A nanobody and its variants against a DUF2288 protein

The starting design is a 124-residue nanobody, modelled against a DUF2288 domain-containing protein from Gammaproteobacteria. It sits across a largely helical face of the target, with its long third binding loop, CDR3, reaching onto a hydrophobic patch. All the structures and binding outcomes here are computed, and none is measured in an assay.

The target sequence is: MKNKTDQWHTLHAETASIEWKDLERFFARGNLLRVSSELDLVDAAVEIANDNKPVIEQWIAENRLSAVSNKEALLWSKGDSNLWSVIVLPWILVQQRKGAR

The starting nanobody is: QVQLVESGGGLVQPGGSLRLSCAASGFTFDDDYLNWVRQPPGKGLEWVSAINYDGSLTYYADSVEGRFTIIRDNDKKMVYLQMTSLKTEDTAVYYCARVGPKISASLEPQFDPEGQGTQVTVSS

Computed backbone of the complex, before any changes:
């Protein structure tokens, strides 16, 4: 088991399941950041909070980190999308999870 | 090709009203959230308002809430910004834009307007 920082545990405790209706206003303002299911959401939040630009740049290039697209927003607005979020101001990081999490 | 064409700007006195229009083509208009953003003289873009795909939800920057109204007409592929109680600080080039700002390693959200914009000047 990998050692976790106090920052990691704080962000983990602040990570929650969320419905699209509670994210929609932030999407409209351009404040959502999509995290691929290939990344651990809390690990991503730590790297973003610490402004680790080389890692962030790599994730953007690999499409593991991106803005939420209009197509995704529309799909998420129409059903249970199993969304999880954590706040790293000015962003809300959002990740869609499959099945039993 | 996506195109967004803004119109309806002009010179108006403080307290006045103006209605901006944005005509859209080249994408599935009915599936997109749409925004107004503005660029005041010598400054960067600032977000003004957004509307979801069917117009059931609207959002406003604090500086314009209560004075501006965003409206969409999906049949005509149009979005409007009805502005009232205009102030000199509302002077800017106004653009409509789709939601989905650029991101970079700096993680600064930026909207990327598609059109030339329309100038609104509020002056005595």
């Amino acid at each position: 088991m990998k050692n976790k920082t106090d920052q990691w545990h704080t962000l983990h405790a602040e990570t929650a399941s969320i419905e699209w209706k509670d994210l929609e206003r932030f999407f409209a303002r351009g404040n959502l950041l999509r995290v691929s299911s290939e990344l651990d959401l809390v690990d991503a939040a730590v790297e973003i909070a610490n402004d680790n630009k080389p890692v962030i740049e790599q994730w953007i290039a690999e499409n593991r980190l991106s803005a939420v697209s209009n197509k995704e927003a529309l799909l998420w607005s129409k059903g249970d999308s199993n969304l999880w979020s954590v706040i790293v101001l000015p962003w809300i990081l959002v990740q869609q999870r499959k099945g039993a999490r | 090709q996506v195109q967004l064409v803004e119109s309806g700007g002009g010179l108006v006195q403080p307290g006045g009203s103006l209605r901006l229009s944005c005509a859209a083509s080249g994408f599935t208009f009915d599936d997109d959230y749409l925004n107004w953003v503005r660029q005041p003289p010598g400054k960067g873009l600032e977000w003004v308002s957004a509307i979801n795909y069917d117009g059931s939800l609207t959002y406003y920057a604090d500086s314009v809430e209560g004075r501006f109204t965003i409206i969409r007409d999906n049949d005509k592929k149009m979005v409007y910004l009805q502005m009232t109680s205009l102030k000199t600080e509302d002077t800017a080039v106004y653009y409509c834009a789709r939601v989905g700002p650029k991101i970079s390693a700096s993680l600064e959200p930026q909207f990327d307007p598609e059109g030339q914009g329309t100038q609104v000047t509020v002056s005595s």

We number each chain sequentially, without an antibody numbering scheme. In CDR3, the binder's I103 and L107 share the patch formed by target L33, I48, I56, I60 and W91. Binder Y33 and V99 meet target F27, while binder W47, A50, Y59 and F111 line up along the same helix, from R25 to R29. Binder D32 touches target N70, and binder D31 and Y53 rest on target L74. Each trial makes one substitution in the parent sequence, meaning the best design so far.

Trial 1 makes N52S, and computed binding stays about level. The asparagine only grazes target E24, so there is probably little to lose by shortening it. The serine variant cannot be placed reliably on the target, and we keep the starting design as the parent sequence.

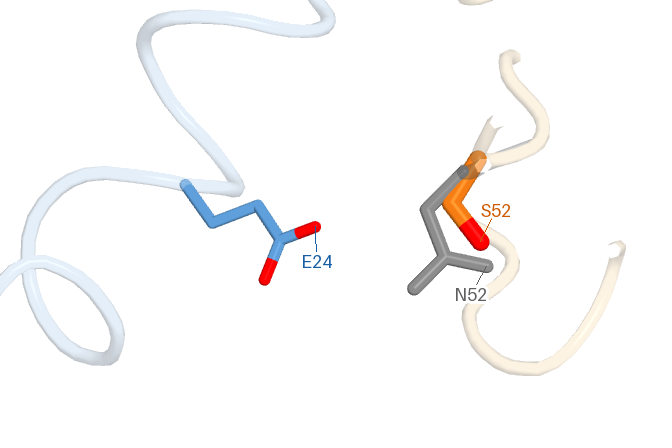
N52S is shown near target E24, with the old side chain in gray, the new one in orange and the target in blue. Only one of the repeated predictions is pictured each time, with dashes for its possible hydrogen bonds; the text goes by what most predictions agree on, which may be fewer bonds.

In trial 2, A105W scores about the same as the parent sequence. The alanine touches target E57, whereas the much larger tryptophan reaches target I48, D51, K53 and I56 and forms a hydrogen bond with D51. Meanwhile, binder L107 loses contact with target L33. The gains and losses may cancel, and alanine stays.

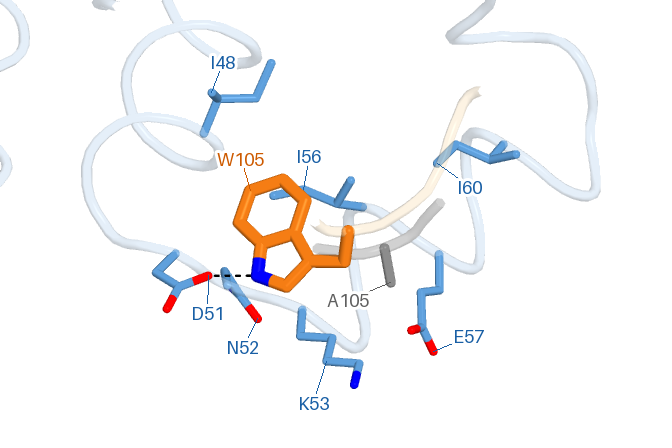
A105W is shown with target I48, D51, K53, I56 and E57.

Trial 3 is I103L, which leaves predicted binding essentially unchanged. Isoleucine lies against target L33, I60, S66 and W91. Leucine offers the same hydrophobic bulk with different branching, so it may serve equally well, although its placement is uncertain. We keep isoleucine.

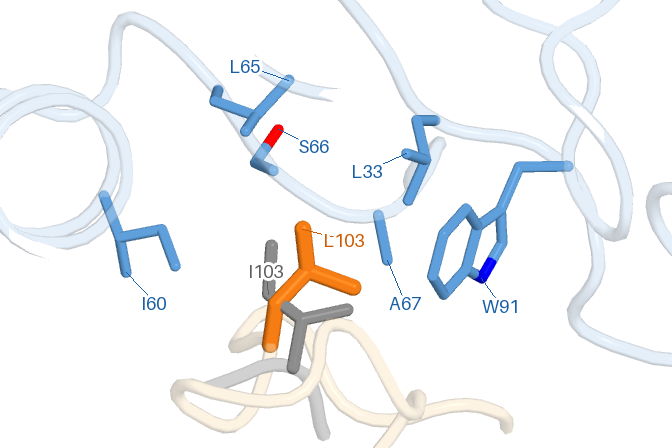
I103L appears among target L33, I60, S66 and W91.

With L107R in trial 4, computed binding again holds steady. The leucine nestles among target L33, I48, I56 and W91, and its backbone forms a hydrogen bond with W91. We might expect a charge to be costly in such surroundings, and without a dependable model of the variant, the contacts do not explain the tolerance. Leucine stays.

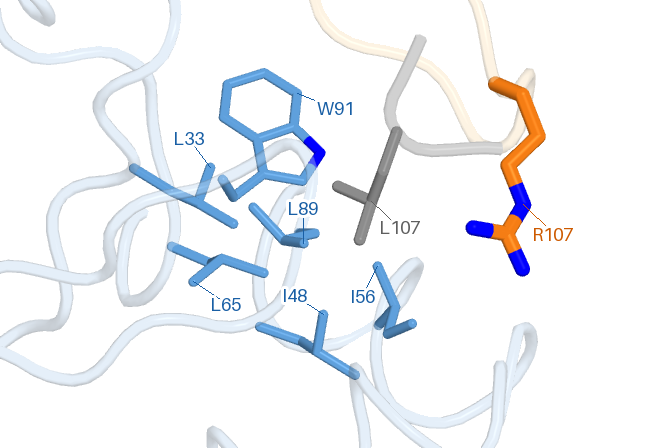
L107R is laid onto the earlier design's pose, beside target L33, I48, I56 and W91.

Trial 5, Y33R, is predicted to diminish binding. The tyrosine lies against target E24 and F27 and forms hydrogen bonds with W20 and E24, while its backbone bonds to target N70. Arginine could in principle pair with E24, but no trustworthy pose emerges. A charged group may be a poor replacement for the ring's nonpolar surface beside F27.

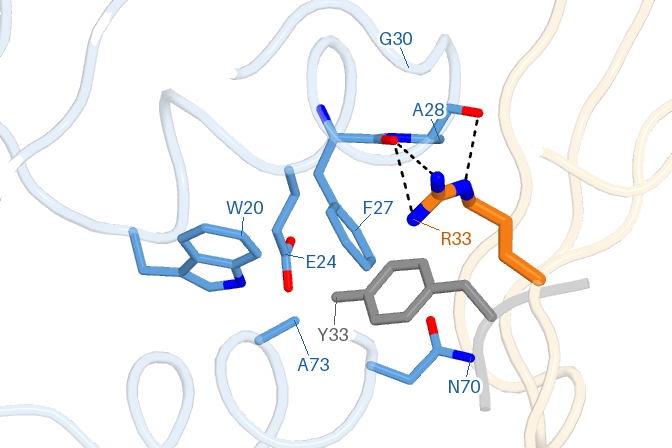
Y33R is shown with target W20, E24, F27 and N70.

Trial 6 brings E108W, with no appreciable change in predicted binding. The glutamate makes only glancing contact with target W91, and where the tryptophan settles is unclear. This position seems peripheral, and the substitution is not carried forward.

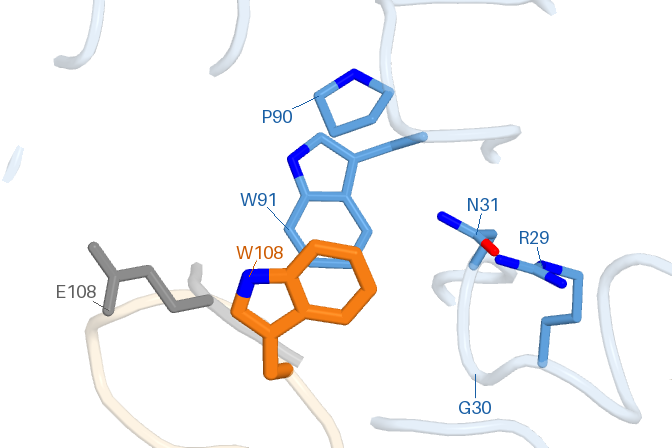
E108W appears near target R29, P90 and W91.

In trial 7, the L107F variant is predicted to bind more weakly. It gives up leucine's fit among target L33, I48, I56 and W91, and its own arrangement is uncertain. Since flexible arginine is tolerated here, the difficulty may be shape: a broad, rigid ring has fewer ways to adjust to the space.

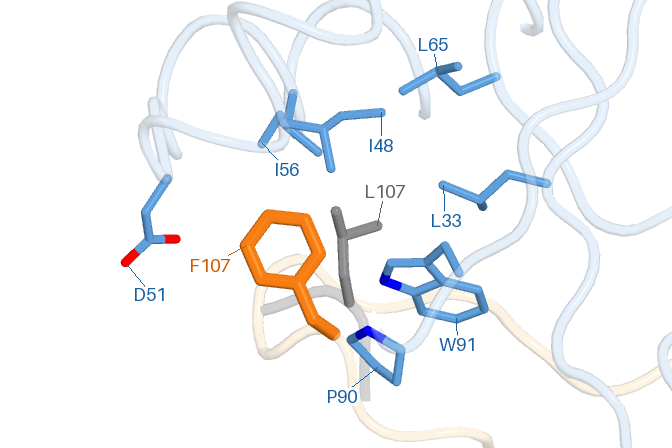
L107F is shown among target L33, I48, I56 and W91.

Trial 8 makes Y59R, and computed binding goes down. The tyrosine rests against target R25. An arginine would put one positive charge beside another, so repulsion is a reasonable guess, though we have no reliable pose to support it.

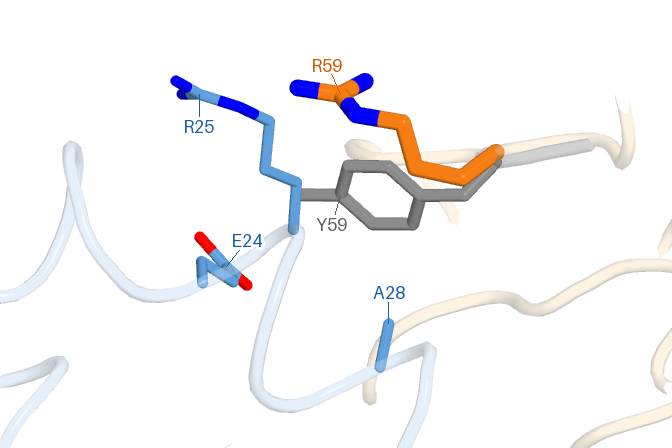
Y59R is laid onto the earlier design's pose, next to target E24, R25 and A28.

Trial 9, P109I, scores on a par with the parent sequence. Proline touches target W91, while isoleucine meets target G30 and A67 instead, and binder F111 loses its contact with target R29. This looks like an even exchange, and we keep proline.

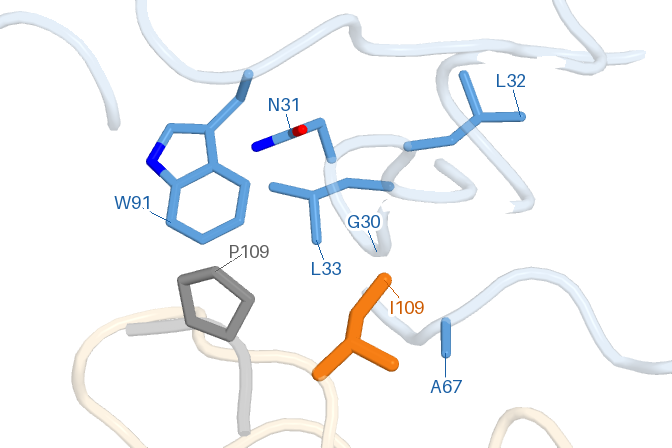
P109I appears with target G30, A67 and W91.

In trial 10, Y33H scores below the parent sequence. Histidine retains an aromatic ring, but it is smaller and more polar than tyrosine and may cover target F27 less well. The variant's pose is too uncertain to tell us which contacts survive.

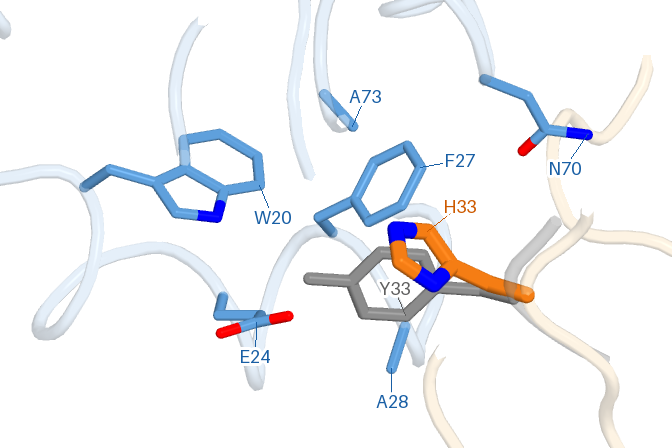
Y33H is shown beside target W20, E24, F27 and A28.

Trial 11 is Y33N, and this variant is also predicted to bind more weakly. Asparagine can form hydrogen bonds, but it has little nonpolar surface to lay against target E24 and F27. Its placement is unresolved as well. Taken together, arginine, histidine and asparagine suggest that polar groups alone do not satisfy this site. The starting design is still our parent sequence.

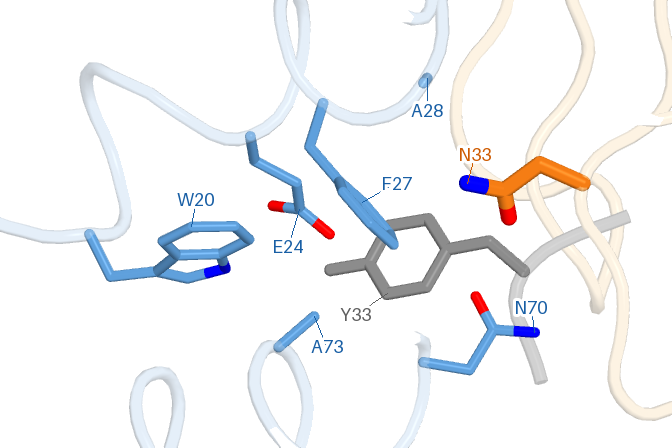
Y33N appears with target W20, E24, F27 and N70.

Trial 12, P101E, is predicted to boost binding. The proline touches target G30. Glutamate instead lies along target S69 and forms hydrogen bonds with both the backbone and the side chain of N70. That residue begins a helix, where exposed backbone amides often welcome a negative charge, and proline's side chain can make no such bonds. This plausibly accounts for the gain, and P101E joins the parent sequence.

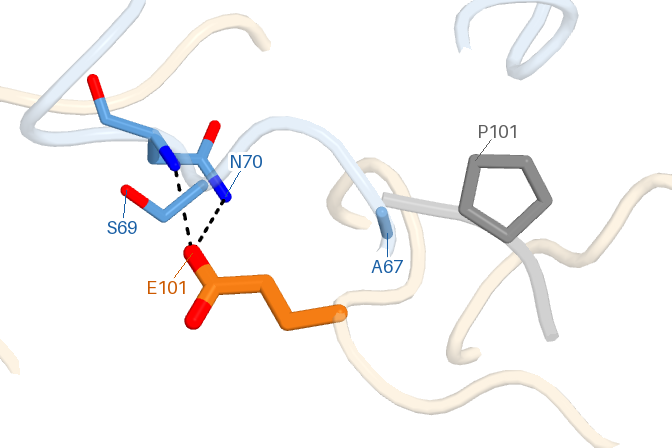
P101E is shown with target A67, S69 and N70, with the old binder laid onto the new pose.

Trial 13 adds V99N to this new parent sequence, and computed binding hardly moves. Valine here contacts target F27 and A28. Asparagine stays against F27, adds a hydrogen bond to its backbone and preserves the binder's backbone bond from this position to target N70. Binder A50 picks up target A28, but binder E101 loses its bond to the N70 backbone. One hydrogen bond seems to be traded for another, and valine stays.

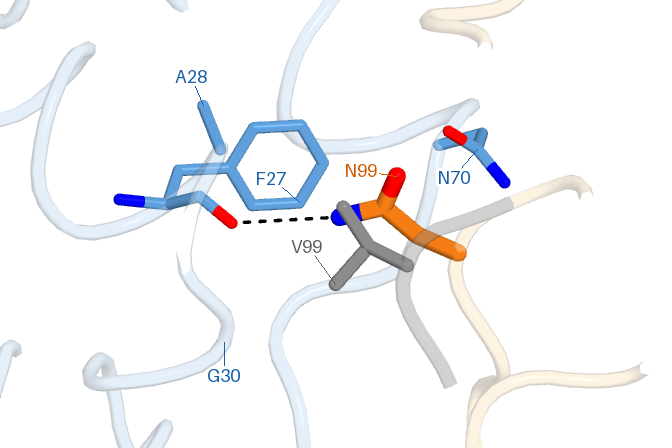
V99N appears among target F27, A28, G30 and N70.

In trial 14, P109T scores level with the parent sequence. Proline's contact with target W91 disappears, and threonine finds no lasting partner on the target. That suggests the proline contact contributes little. The substitution is not kept.

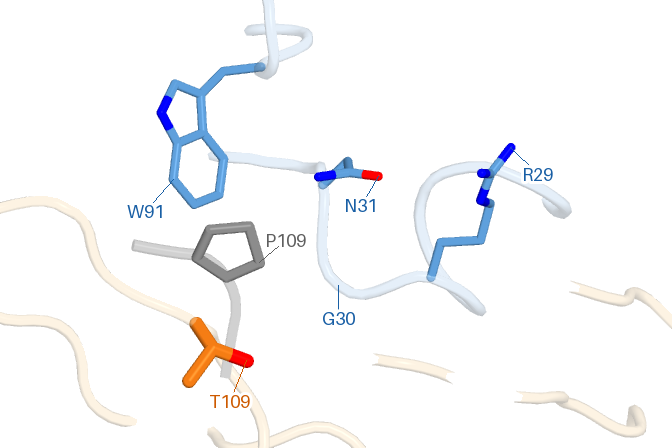
P109T is shown near target R29, G30, N31 and W91.

Trial 15 makes Y53R, and the variant is predicted to bind about as tightly as before. Like tyrosine, arginine leans on target L74, and it adds a hydrogen bond to target S77. Binder A50 also gains contact with target A28. The extra bond may do little more than replace bonds to water, and we retain tyrosine.

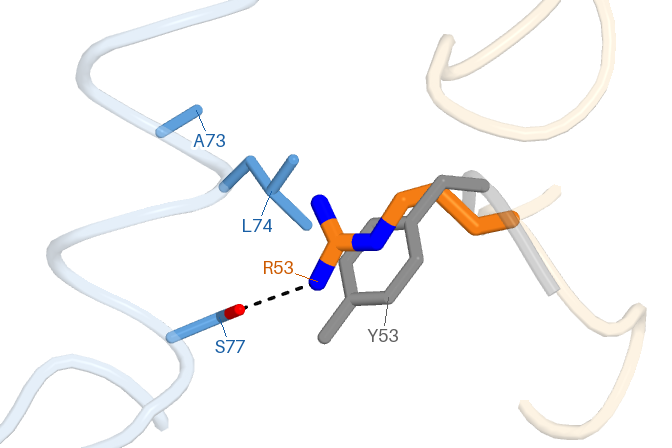
Y53R appears beside target A73, L74 and S77.

Trial 16, P109W, makes no real difference to computed binding. Tryptophan touches target G30 in place of W91, and binder L107 loses its backbone hydrogen bond to W91. With isoleucine, threonine and tryptophan all about equal to proline, this position shows little preference. Proline stays.

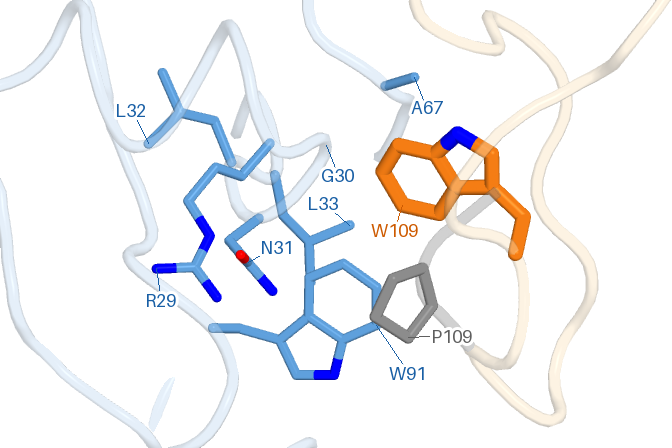
P109W is shown with target G30, A67 and W91.

Trial 17 makes D32Y, and computed binding goes up by a wide margin. Aspartate and tyrosine both lie against target N70. Elsewhere, binder A50 gains contact with target A28, and binder Y53 forms a hydrogen bond to the backbone of target L74. The ring may offer N70 a broader surface, or removing a charge may make this region easier to bury, but the contacts alone do not explain so large a change. D32Y is carried forward with P101E.

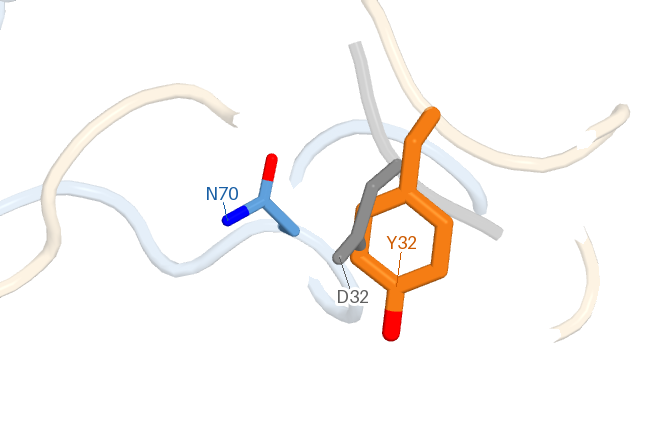
D32Y is shown next to target N70.

In trial 18, the Y33L variant is predicted to bind more tightly than the parent sequence. The tyrosine at this point touches target E24, F27 and A28 and forms a hydrogen bond with E24. Leucine keeps those neighbours and gives up the bond. Around it, binder Y59 now bonds to target E24, binder N35 bonds to the backbone of target A28, and binder Y53 reaches target S77. In exchange, binder A50 and Y59 let go of A28, and Y53 loses its bond to the target L74 backbone.

A likely reading is that leucine supplies the nonpolar surface that arginine, histidine and asparagine provide poorly, while nearby residues take over the hydrogen bonding. Those three were tested in an earlier parent sequence, so the comparison is imperfect. We keep Y33L.

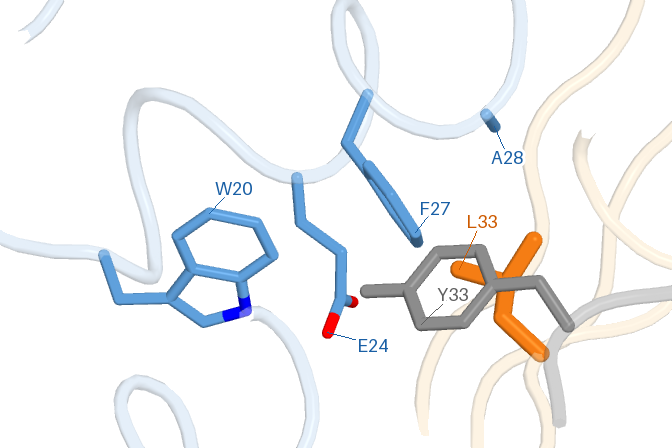
Y33L appears with target W20, E24, F27 and A28.

The best design overall is D32Y/Y33L/P101E. It scores far above the starting design, and its interface is modelled with confidence.

Its sequence is: QVQLVESGGGLVQPGGSLRLSCAASGFTFDDYLLNWVRQPPGKGLEWVSAINYDGSLTYYADSVEGRFTIIRDNDKKMVYLQMTSLKTEDTAVYYCARVGEKISASLEPQFDPEGQGTQVTVSS

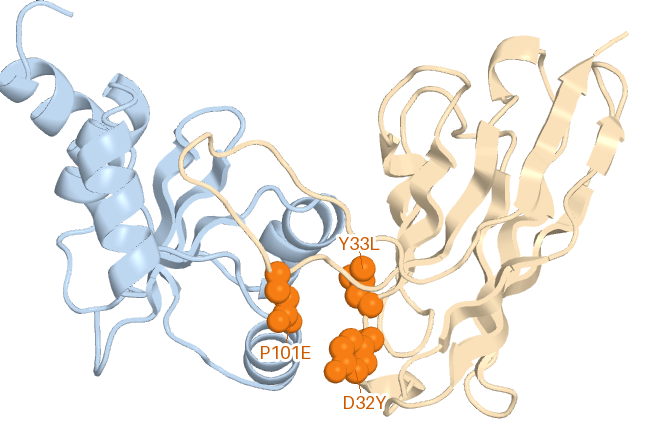
The whole final complex has the target in pale blue and the binder in pale orange, with the D32Y/Y33L/P101E side chains as orange spheres.

So what does this target want from a binder? Around target S69 and N70, the predictions favor a hydrogen bond acceptor such as glutamate at binder position 101, and tyrosine over aspartate at position 32, the largest single predicted gain. Against target E24, F27 and A28, they favor leucine at binder position 33, with binder N35 and Y59 supplying hydrogen bonds alongside it. On the hydrophobic patch around target L33 and W91, the aliphatic side chains at binder positions 103 and 107 carry the contact, and no replacement tried improves on them.

The predictions argue against arginine, histidine or asparagine at binder position 33, phenylalanine at 107, and arginine at 59, next to target R25. They offer no reward for extra bulk at binder positions 105, 108 or 109, even where a larger side chain touches more of the target.